# Nanobody mutants against a bacterial DUF4258 domain-containing protein

Target, a bacterial DUF4258 domain-containing protein: MNFIFRSHAIKRMFERSVGPEDMRHVPTTGKTIREYPDDTSYPSRLILGWVADKPLHVVVAVDAGTEASIIITVYEPDPTIWEADFKRKEP

Starting nanobody, numbered sequentially rather than by an antibody scheme: QVQLVESGGGLVQPGGSLRLSCAASGFTHGLLNMGWFRQDPGKEREFVAALYPIIDKTAYADSVKGRFTISRDNAKNTLYLQMNNPKPEDTAVYYCARSEDVNPRSFYEDLAYWGQGTQVTVSS

In silico complex, binder last:
Amino acid sequence: MNFIFRSHAIKRMFERSVGPEDMRHVPTTGKTIREYPDDTSYPSRLILGWVADKPLHVVVAVDAGTEASIIITVYEPDPTIWEADFKRKEP
Amino acid sequence: QVQLVESGGGLVQPGGSLRLSCAASGFTHGLLNMGWFRQDPGKEREFVAALYPIIDKTAYADSVKGRFTISRDNAKNTLYLQMNNPKPEDTAVYYCARSEDVNPRSFYEDLAYWGQGTQVTVSS
């Protein structure tokens, strides 16, 4: 699987102590919780995954021409925005 | 290279309306956070409105709630600010901005792209 990390995504990985190995595994083993097929050039998915007990949201875009997976960003879901399952947003 | 170009500014009378546009060129991603800011001469730039696509929510400064509406046209890669019932205190240079991230918590930290600004003057 071919991954491309945006400079911003690398910064976020560093800030959250998430290594390249984790970022190759989380998008492939995690649960897609949102799909954004209507983005024009880069259909995207929001993936929920875990490093140890830490929940992570990863935004992955796919370049249809190269089939590369572009890691847009990673963050820890805020429980004031997301429900306890980290899948559904609070109303 | 991402470039943002605002348009639609000008002179408007109190109680009227004006719509600002912000066209983006270069690579952008529709899930990145975006917003409008404004600045009076000699003051710091102040928040006006934000759009958070990943969670499908908007936010507004208290001073513009109920009068201004942020929206977008993703197919045209364009962000809008509809300014209804403007007041003299809304006179400012308005800037659009785009973030490097989708997380609403990091909105201010990640604003990386800014337009040149468009002047809005509400007659007194």

All structures and outcomes here are computer predictions, and none has been measured in the lab.

1. The first mutant combines P53→R and I54→V in the nanobody's CDR2 with N103→F in CDR3, and its predicted binding is much weaker than that of the starting design. Originally, I54 rests against target Y36 and L46 and hydrogen-bonds to Y36 through its backbone, N103 lies against target Y75, and P53 has no lasting contact. The mutant has no reliable bound pose, so the loss cannot be traced to one mutation.

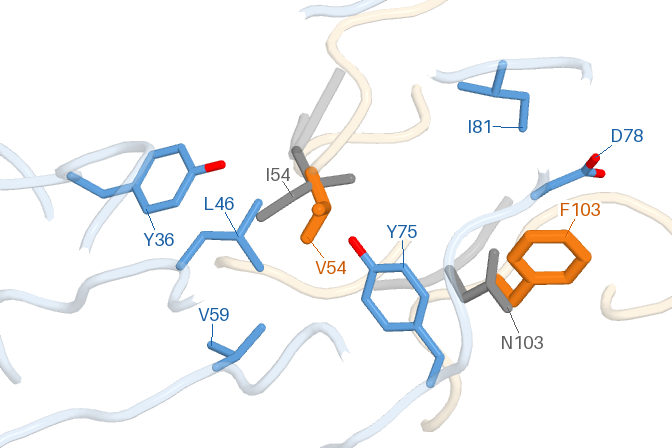
I54→V and N103→F near target Y36, L46 and Y75, with old side chains in gray, new ones in orange and target residues in blue. The close-ups each come from a single predicted structure, whose polar contacts are dashed; a bond that most other predictions lack is treated as absent in the text.

2. With E100→R, D101→L and V102→L in CDR3, the nanobody is expected to be a weaker binder than the starting design. E100 normally forms a salt bridge with target R6. D101 forms one with target R12 and hydrogen-bonds to target H8 and T73, while V102 sits against target V59, T73 and Y75. The mutant's position is uncertain, but removing two acids from a basic patch is a plausible cost.

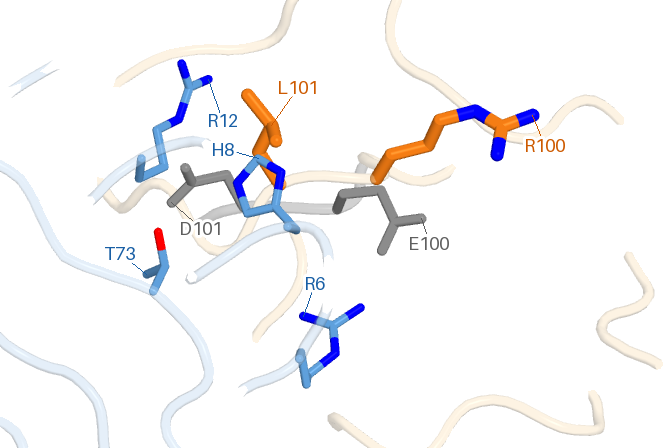
E100→R and D101→L, overlaid on the earlier design's pose, with target R6, H8, R12 and T73.

3. E100→R alone makes the nanobody far less likely to bind, by the model. The glutamate holds target R6 by a salt bridge and a backbone hydrogen bond, and leans on target H8. Arginine would put a positive charge beside another, which probably explains why no dependable pose emerges. It is unclear why this mutation does worse alone than within mutant 2.

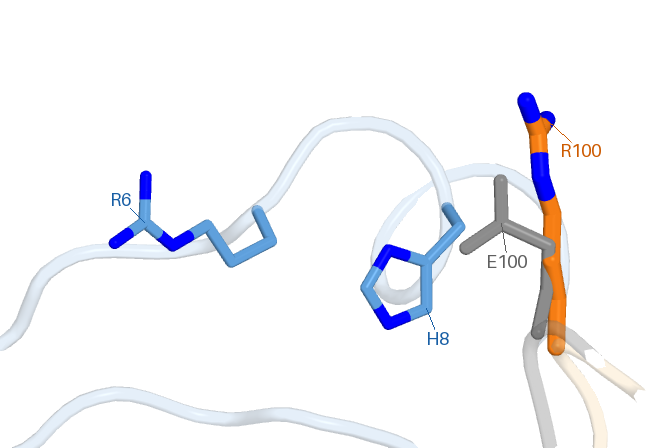
E100→R with target R6 and H8.

4. Predicted binding is much weaker with H29→V in CDR1, I55→Q in CDR2 and D101→H in CDR3. In the starting design, H29 hydrogen-bonds to target S44 and touches target I72, and I55 nestles against target I81, W82 and K89. Glutamine is more polar than that spot seems to suit, and histidine lacks the charge that D101 offers target R12. Either could matter, but the model cannot place this mutant with confidence.

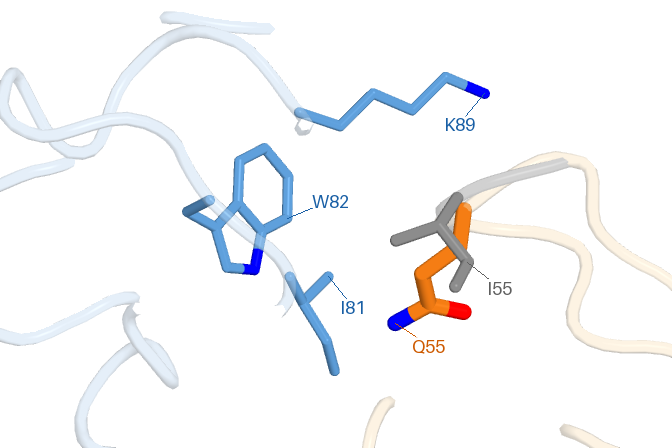
I55→Q, overlaid on the earlier design's pose, with target I81, W82 and K89.

5. A mutant carrying D56→R in CDR2 with D101→S and D110→N in CDR3 is expected to be a much weaker binder. D56 only grazes target K89, but D101 and D110 both form salt bridges with target R12 and lie against target H8. No clear pose is found. Serine and asparagine can still hydrogen-bond, so lost negative charge opposite this target helix is one likely cause.

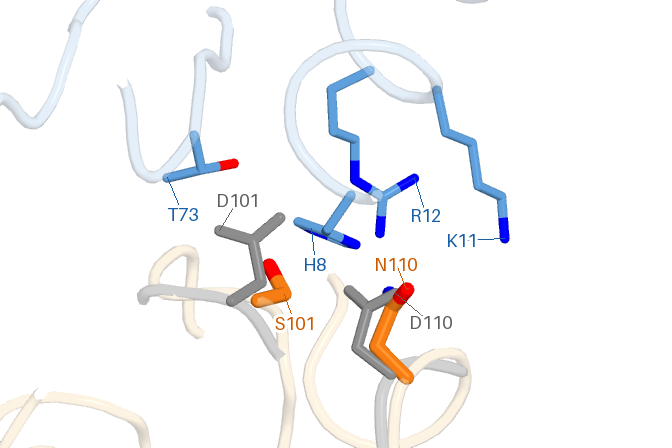
D101→S and D110→N, overlaid on the earlier design's pose, with target H8, K11, R12 and T73.

6. Three CDR3 mutations, N103→P, R105→Y and E109→R, leave the nanobody much less likely to bind, by the model. Before the change, N103 touches target Y75, R105 forms a salt bridge with target D78, and E109 just reaches target R12. The mutant has no settled pose. Proline may constrain the loop, tyrosine cannot make the salt bridge, and the new arginine may repel target R12.

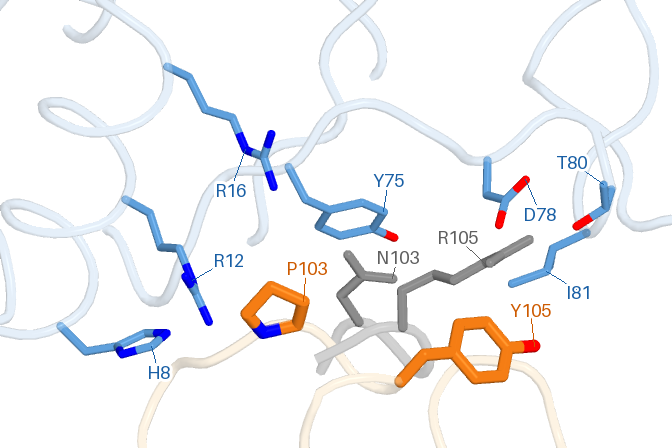
R105→Y and N103→P, overlaid on the earlier design's pose, with target residues including Y75, D78 and I81.

7. With I54→V and K57→S in CDR2 and N103→D in CDR3, predicted binding is much stronger than for the starting design. The shorter V54 gives up packing on target Y36 and L46, but its backbone now bonds to target R34 as well as Y36. S57 skims target K89, where K57 skimmed target E90 and P91, and D103 touches target Y75 more lightly than N103 did. Elsewhere, nanobody N74 and R105 gain hydrogen bonds to the backbone of target D38 and E76, respectively, while at target S44 packing by nanobody L31 replaces the bond from H29. The gain may reflect a slight reseating, and no single mutation can be credited. All three are carried forward in the best design so far.

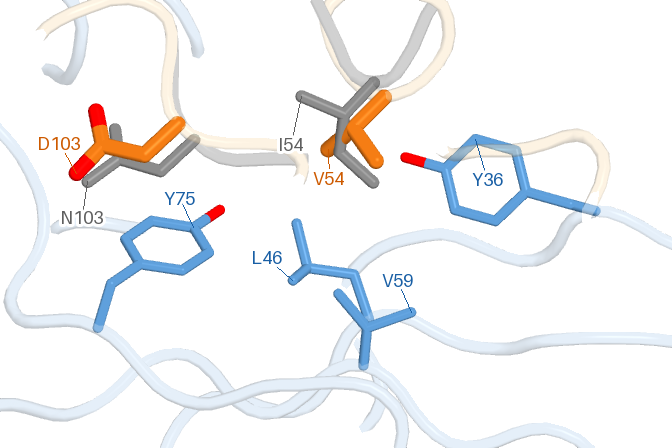
I54→V and N103→D with target Y36, L46, V59 and Y75.

8. Adding H29→S in CDR1 gives a nanobody that is expected to be a stronger binder than mutant 7. Serine keeps the histidine's contact with target I72 and adds a hydrogen bond to target D39. Nanobody T28 now packs against target I70 and I72, and the G30 backbone bonds to target T40, although L31 leaves target S44. The small polar side chain probably lets CDR1 settle closer. The mutation is kept, making this the best design so far.

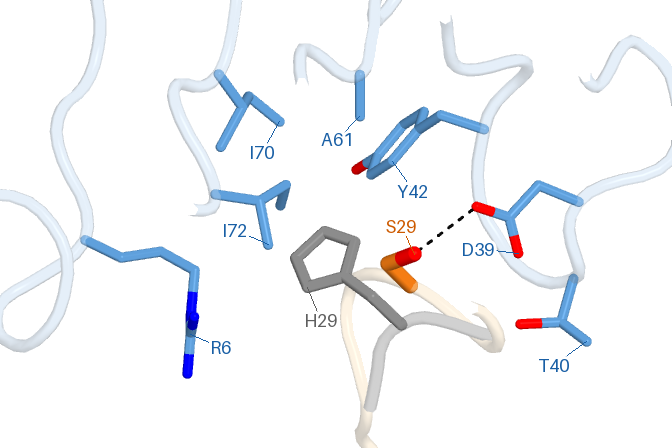
H29→S with target residues including D39, T40, I70 and I72.

9. L32→F in CDR1 makes predicted binding much weaker than for the best design so far. Leucine only brushes target R6 and I72. Phenylalanine packs properly against I72, and the nanobody's E100 backbone gains a bond to target H8, but nanobody T28 loses its hold on target Y42, I70 and I72. The ring seems to gain its own contact by displacing another part of the loop.

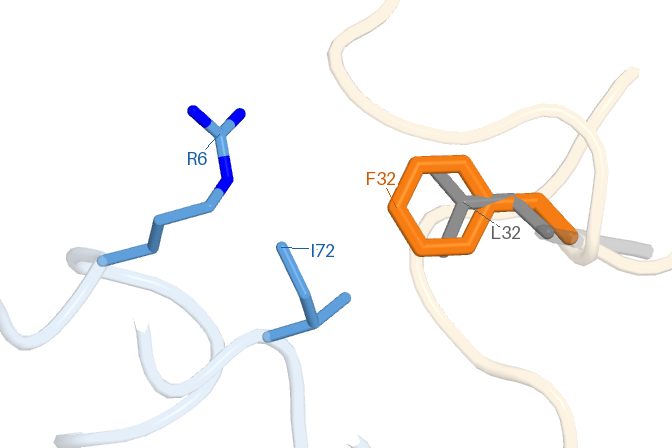
L32→F with target R6 and I72.

10. The mutant with S29→L and L32→M in CDR1 and E100→D in CDR3 is far less likely to bind, by the model. L29 touches target D39 and I72 but cannot make serine's hydrogen bond. M32 packs on target I72, and D100 keeps the salt bridge to target R6. Nanobody F27 takes over from T28 against target Y42 and I70, and G30 loses its bond to target T40. This points to a shifted CDR1, though the mutations are not tested separately.

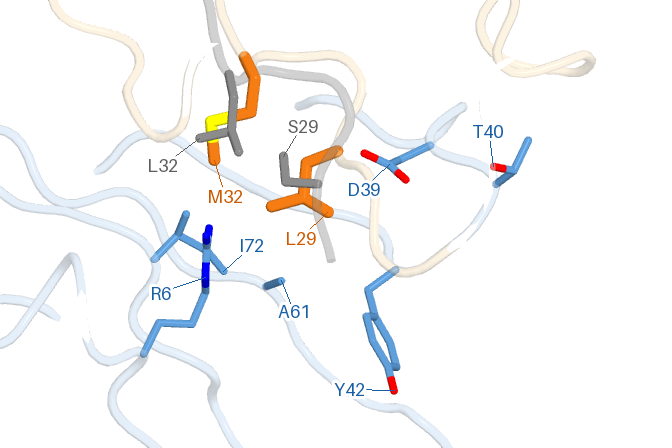
S29→L and L32→M with target residues including R6, D39, T40 and I72.

11. Combining L31→R in CDR1 with D103→G and D110→E in CDR3 is expected to give a much weaker binder. In the best design so far, L31 lies against target Y36, D103 against target Y75, and D110 pairs with target R12. The mutations put a charge at a nonpolar contact, remove a side chain and lengthen an acid. With no trustworthy pose, their shares of the loss are unknown.

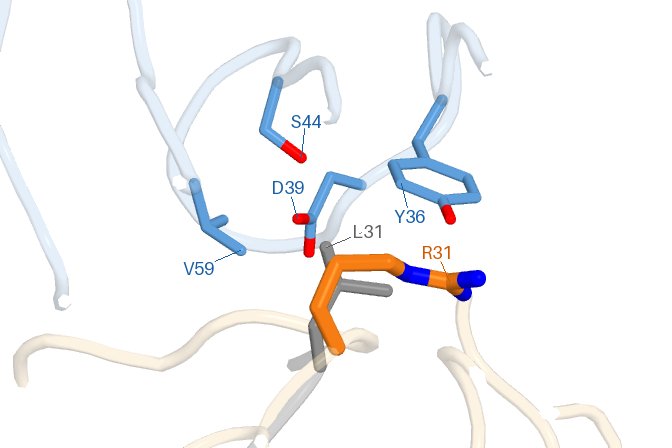
L31→R with target Y36, D39, S44 and V59.

12. Predicted binding is much weaker for S29→L, D56→G and D101→F, one mutation in each CDR. D56 has only a glancing contact with target K89. S29, however, hydrogen-bonds to target D39, and D101 makes polar contacts with target H8, R12 and T73. Nonpolar side chains cannot reproduce those bonds, which may be why the model finds no convincing pose.

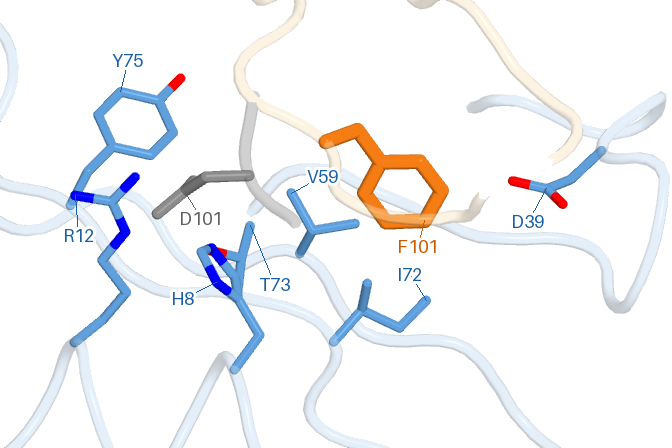
D101→F with target residues including H8, R12 and T73.

13. By the model, D101→N, D103→F and P104→F in CDR3 make the nanobody much less likely to bind. Asparagine keeps the shape of D101 but not its charge for target R12. The two rings add bulk where D103 meets target Y75 and P104 meets target I81. The pose is unresolved, so lost charge and crowding both remain possible causes.

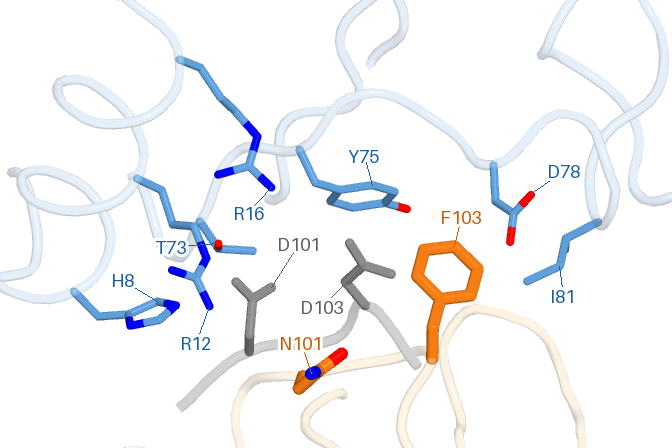
D101→N and D103→F, overlaid on the earlier design's pose, with target residues including H8, R12, T73 and Y75.

14. The single CDR3 mutation D110→E is expected to make a much weaker binder. The longer acid keeps the salt bridge to target R12, adds one to target K11 and hydrogen-bonds to target H8. Elsewhere, nanobody G30 and framework residue N77 both lose contact with target T40. The local contacts do not explain the result, but the extra length may tilt the nanobody away from that target loop.

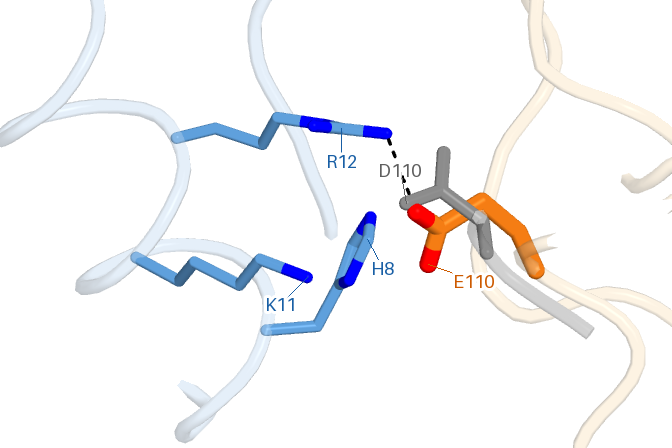
D110→E with target H8, K11 and R12.

15. S29→R in CDR1, together with D101→T and P104→F in CDR3, gives much weaker predicted binding and no reliable pose. Arginine could in principle pair with target D39, but it is far larger than the serine that fits between D39 and target I72. Threonine removes the salt bridge to target R12, and phenylalanine replaces a rigid proline beside target I81. Any of these could contribute.

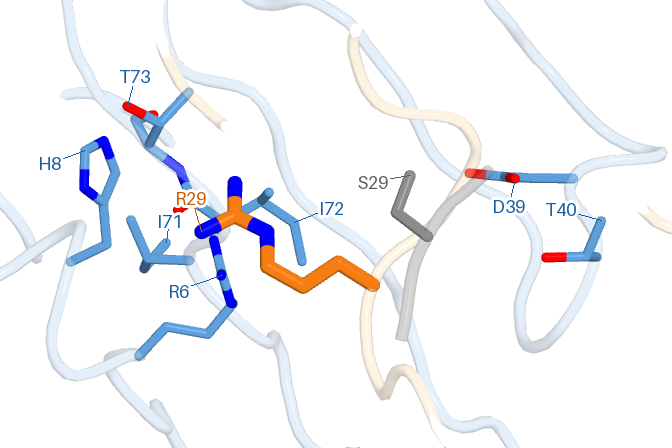
S29→R, overlaid on the earlier design's pose, with target residues including D39, T40 and I72.

16. With G30→E in CDR1, the nanobody is less likely to bind, by the model. Glycine bonds to target D39 and T40 through its backbone. Glutamate keeps the D39 bond, packs on both residues and hydrogen-bonds to T40, but it also brings its negative charge close to that of D39. This repulsion, along with the lost contact between nanobody N77 and target T40, may outweigh the additions.

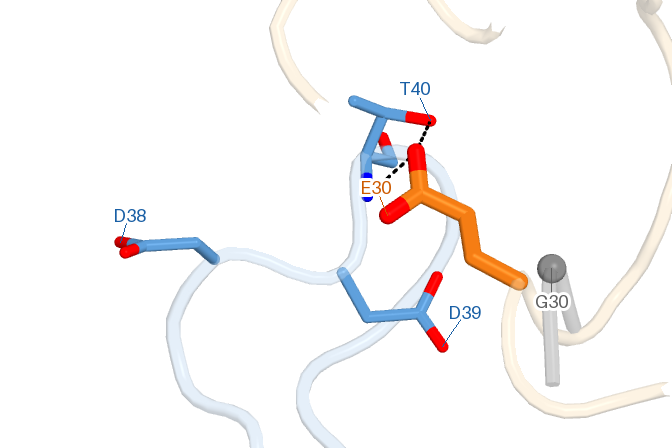
G30→E with target D38, D39 and T40.

17. A much weaker binder is expected from G30→N and L32→G in CDR1 with R105→Y in CDR3. N30 keeps the backbone bonds to target D39 and T40 and adds a bond to the target D38 backbone, while G32 loses leucine's faint contacts. Nanobody T28 leaves target Y42 and I70 and bonds to target S41 in place of F27. Y105 lies against target Y75 and D78 and bonds to the D78 backbone, but arginine's salt bridge to D78 and bond to target E76 are gone. Both the shifted CDR1 and the lost charge pair are plausible causes.

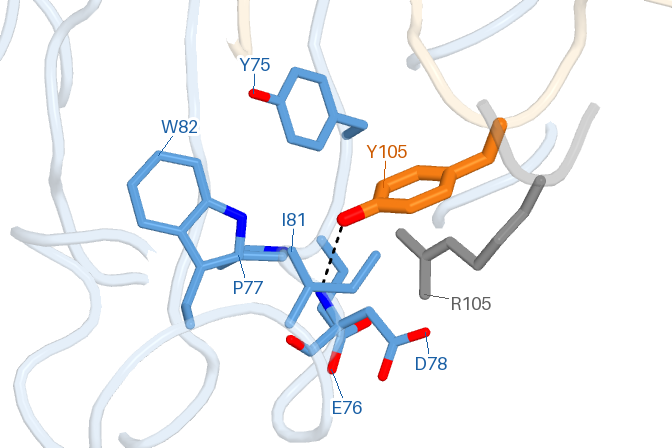
R105→Y with target residues including Y75, E76 and D78.

18. D103→Y in CDR3 leaves predicted binding much weaker. Tyrosine rests on target Y75 as aspartate does, but nanobody R105 loses its bond to the target E76 backbone. Over in CDR1, T28 leaves target I72 and G30 loses its bond to target T40. The large ring may disturb the seating of the whole nanobody, and the missing negative charge could also matter.

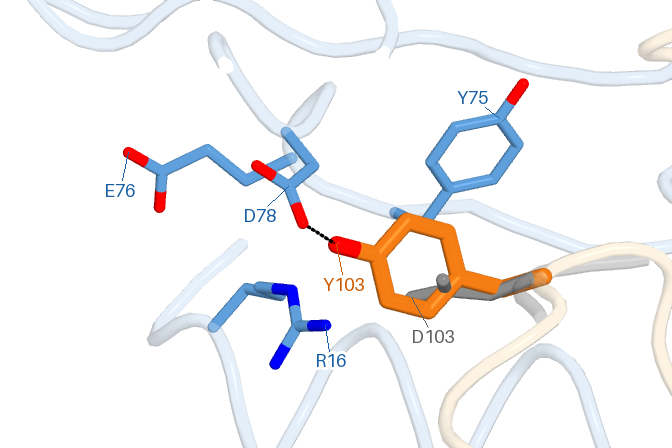
D103→Y with target R16, Y75, E76 and D78.

19. The model rates L31→K in CDR1 with V102→Y and R105→W in CDR3 as far less likely to bind. Lysine puts a charge where L31 meets target Y36. Tyrosine needs much more room than V102 occupies against target V59, T73 and Y75, and tryptophan cannot form a salt bridge with target D78. No firm pose is predicted, so these explanations are tentative.

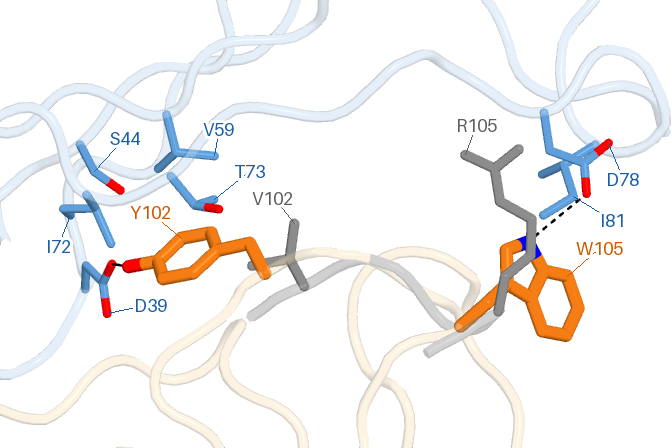
R105→W and V102→Y with target residues including V59, T73 and D78.

The best design overall is mutant 8, which carries H29→S, I54→V, K57→S and N103→D. Its predicted binding is much stronger than that of the starting nanobody, and its interface is modelled with confidence.

Final sequence: QVQLVESGGGLVQPGGSLRLSCAASGFTSGLLNMGWFRQDPGKEREFVAALYPVIDSTAYADSVKGRFTISRDNAKNTLYLQMNNPKPEDTAVYYCARSEDVDPRSFYEDLAYWGQGTQVTVSS

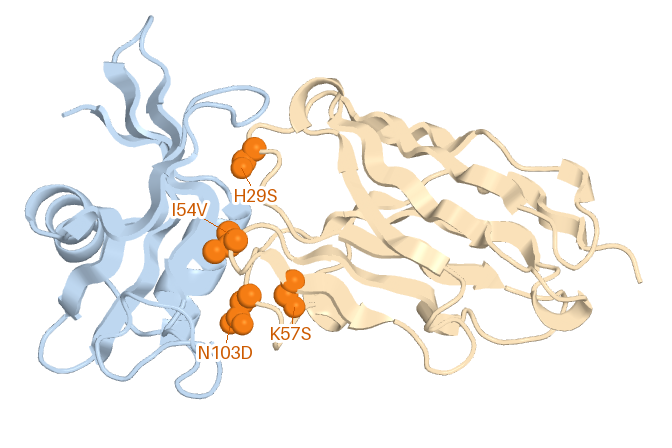
The whole final complex, with the target in pale blue, the nanobody in pale orange and the side chains that differ from the start as orange spheres.

Against this target, the predictions favor a CDR3 that matches the charges it faces. Nanobody E100 pairs with target R6, D101 and D110 with target R12, and R105 with target D78. Length matters as well as charge, since aspartate is preferred to glutamate at 110. Compact side chains suit the stretch in between: V102 against target V59, T73 and Y75, D103 against Y75, and P104 against target I81. The case for keeping D101, V102, P104 and R105 rests on their contacts and on combined mutants only.

In CDR1, the predictions favor a small polar serine at 29 and glycine at 30, which bond to the target's D39–T40 loop while T28 packs against target Y42, I70 and I72. Leucine is retained at 31, facing target Y36, and at 32. In CDR2, nonpolar I55 covers target I81, W82 and K89, while V54 and S57 are supported only as a set with D103.

The changes to avoid, by these predictions, are a positive charge at nanobody position 100, an acid at 30 beside target D39, and aromatic rings at 32 or 103. Extra contacts at a mutated residue are a poor guide here, as several mutants gain them yet fare worse while losing the nanobody's contacts with target T40 or I70.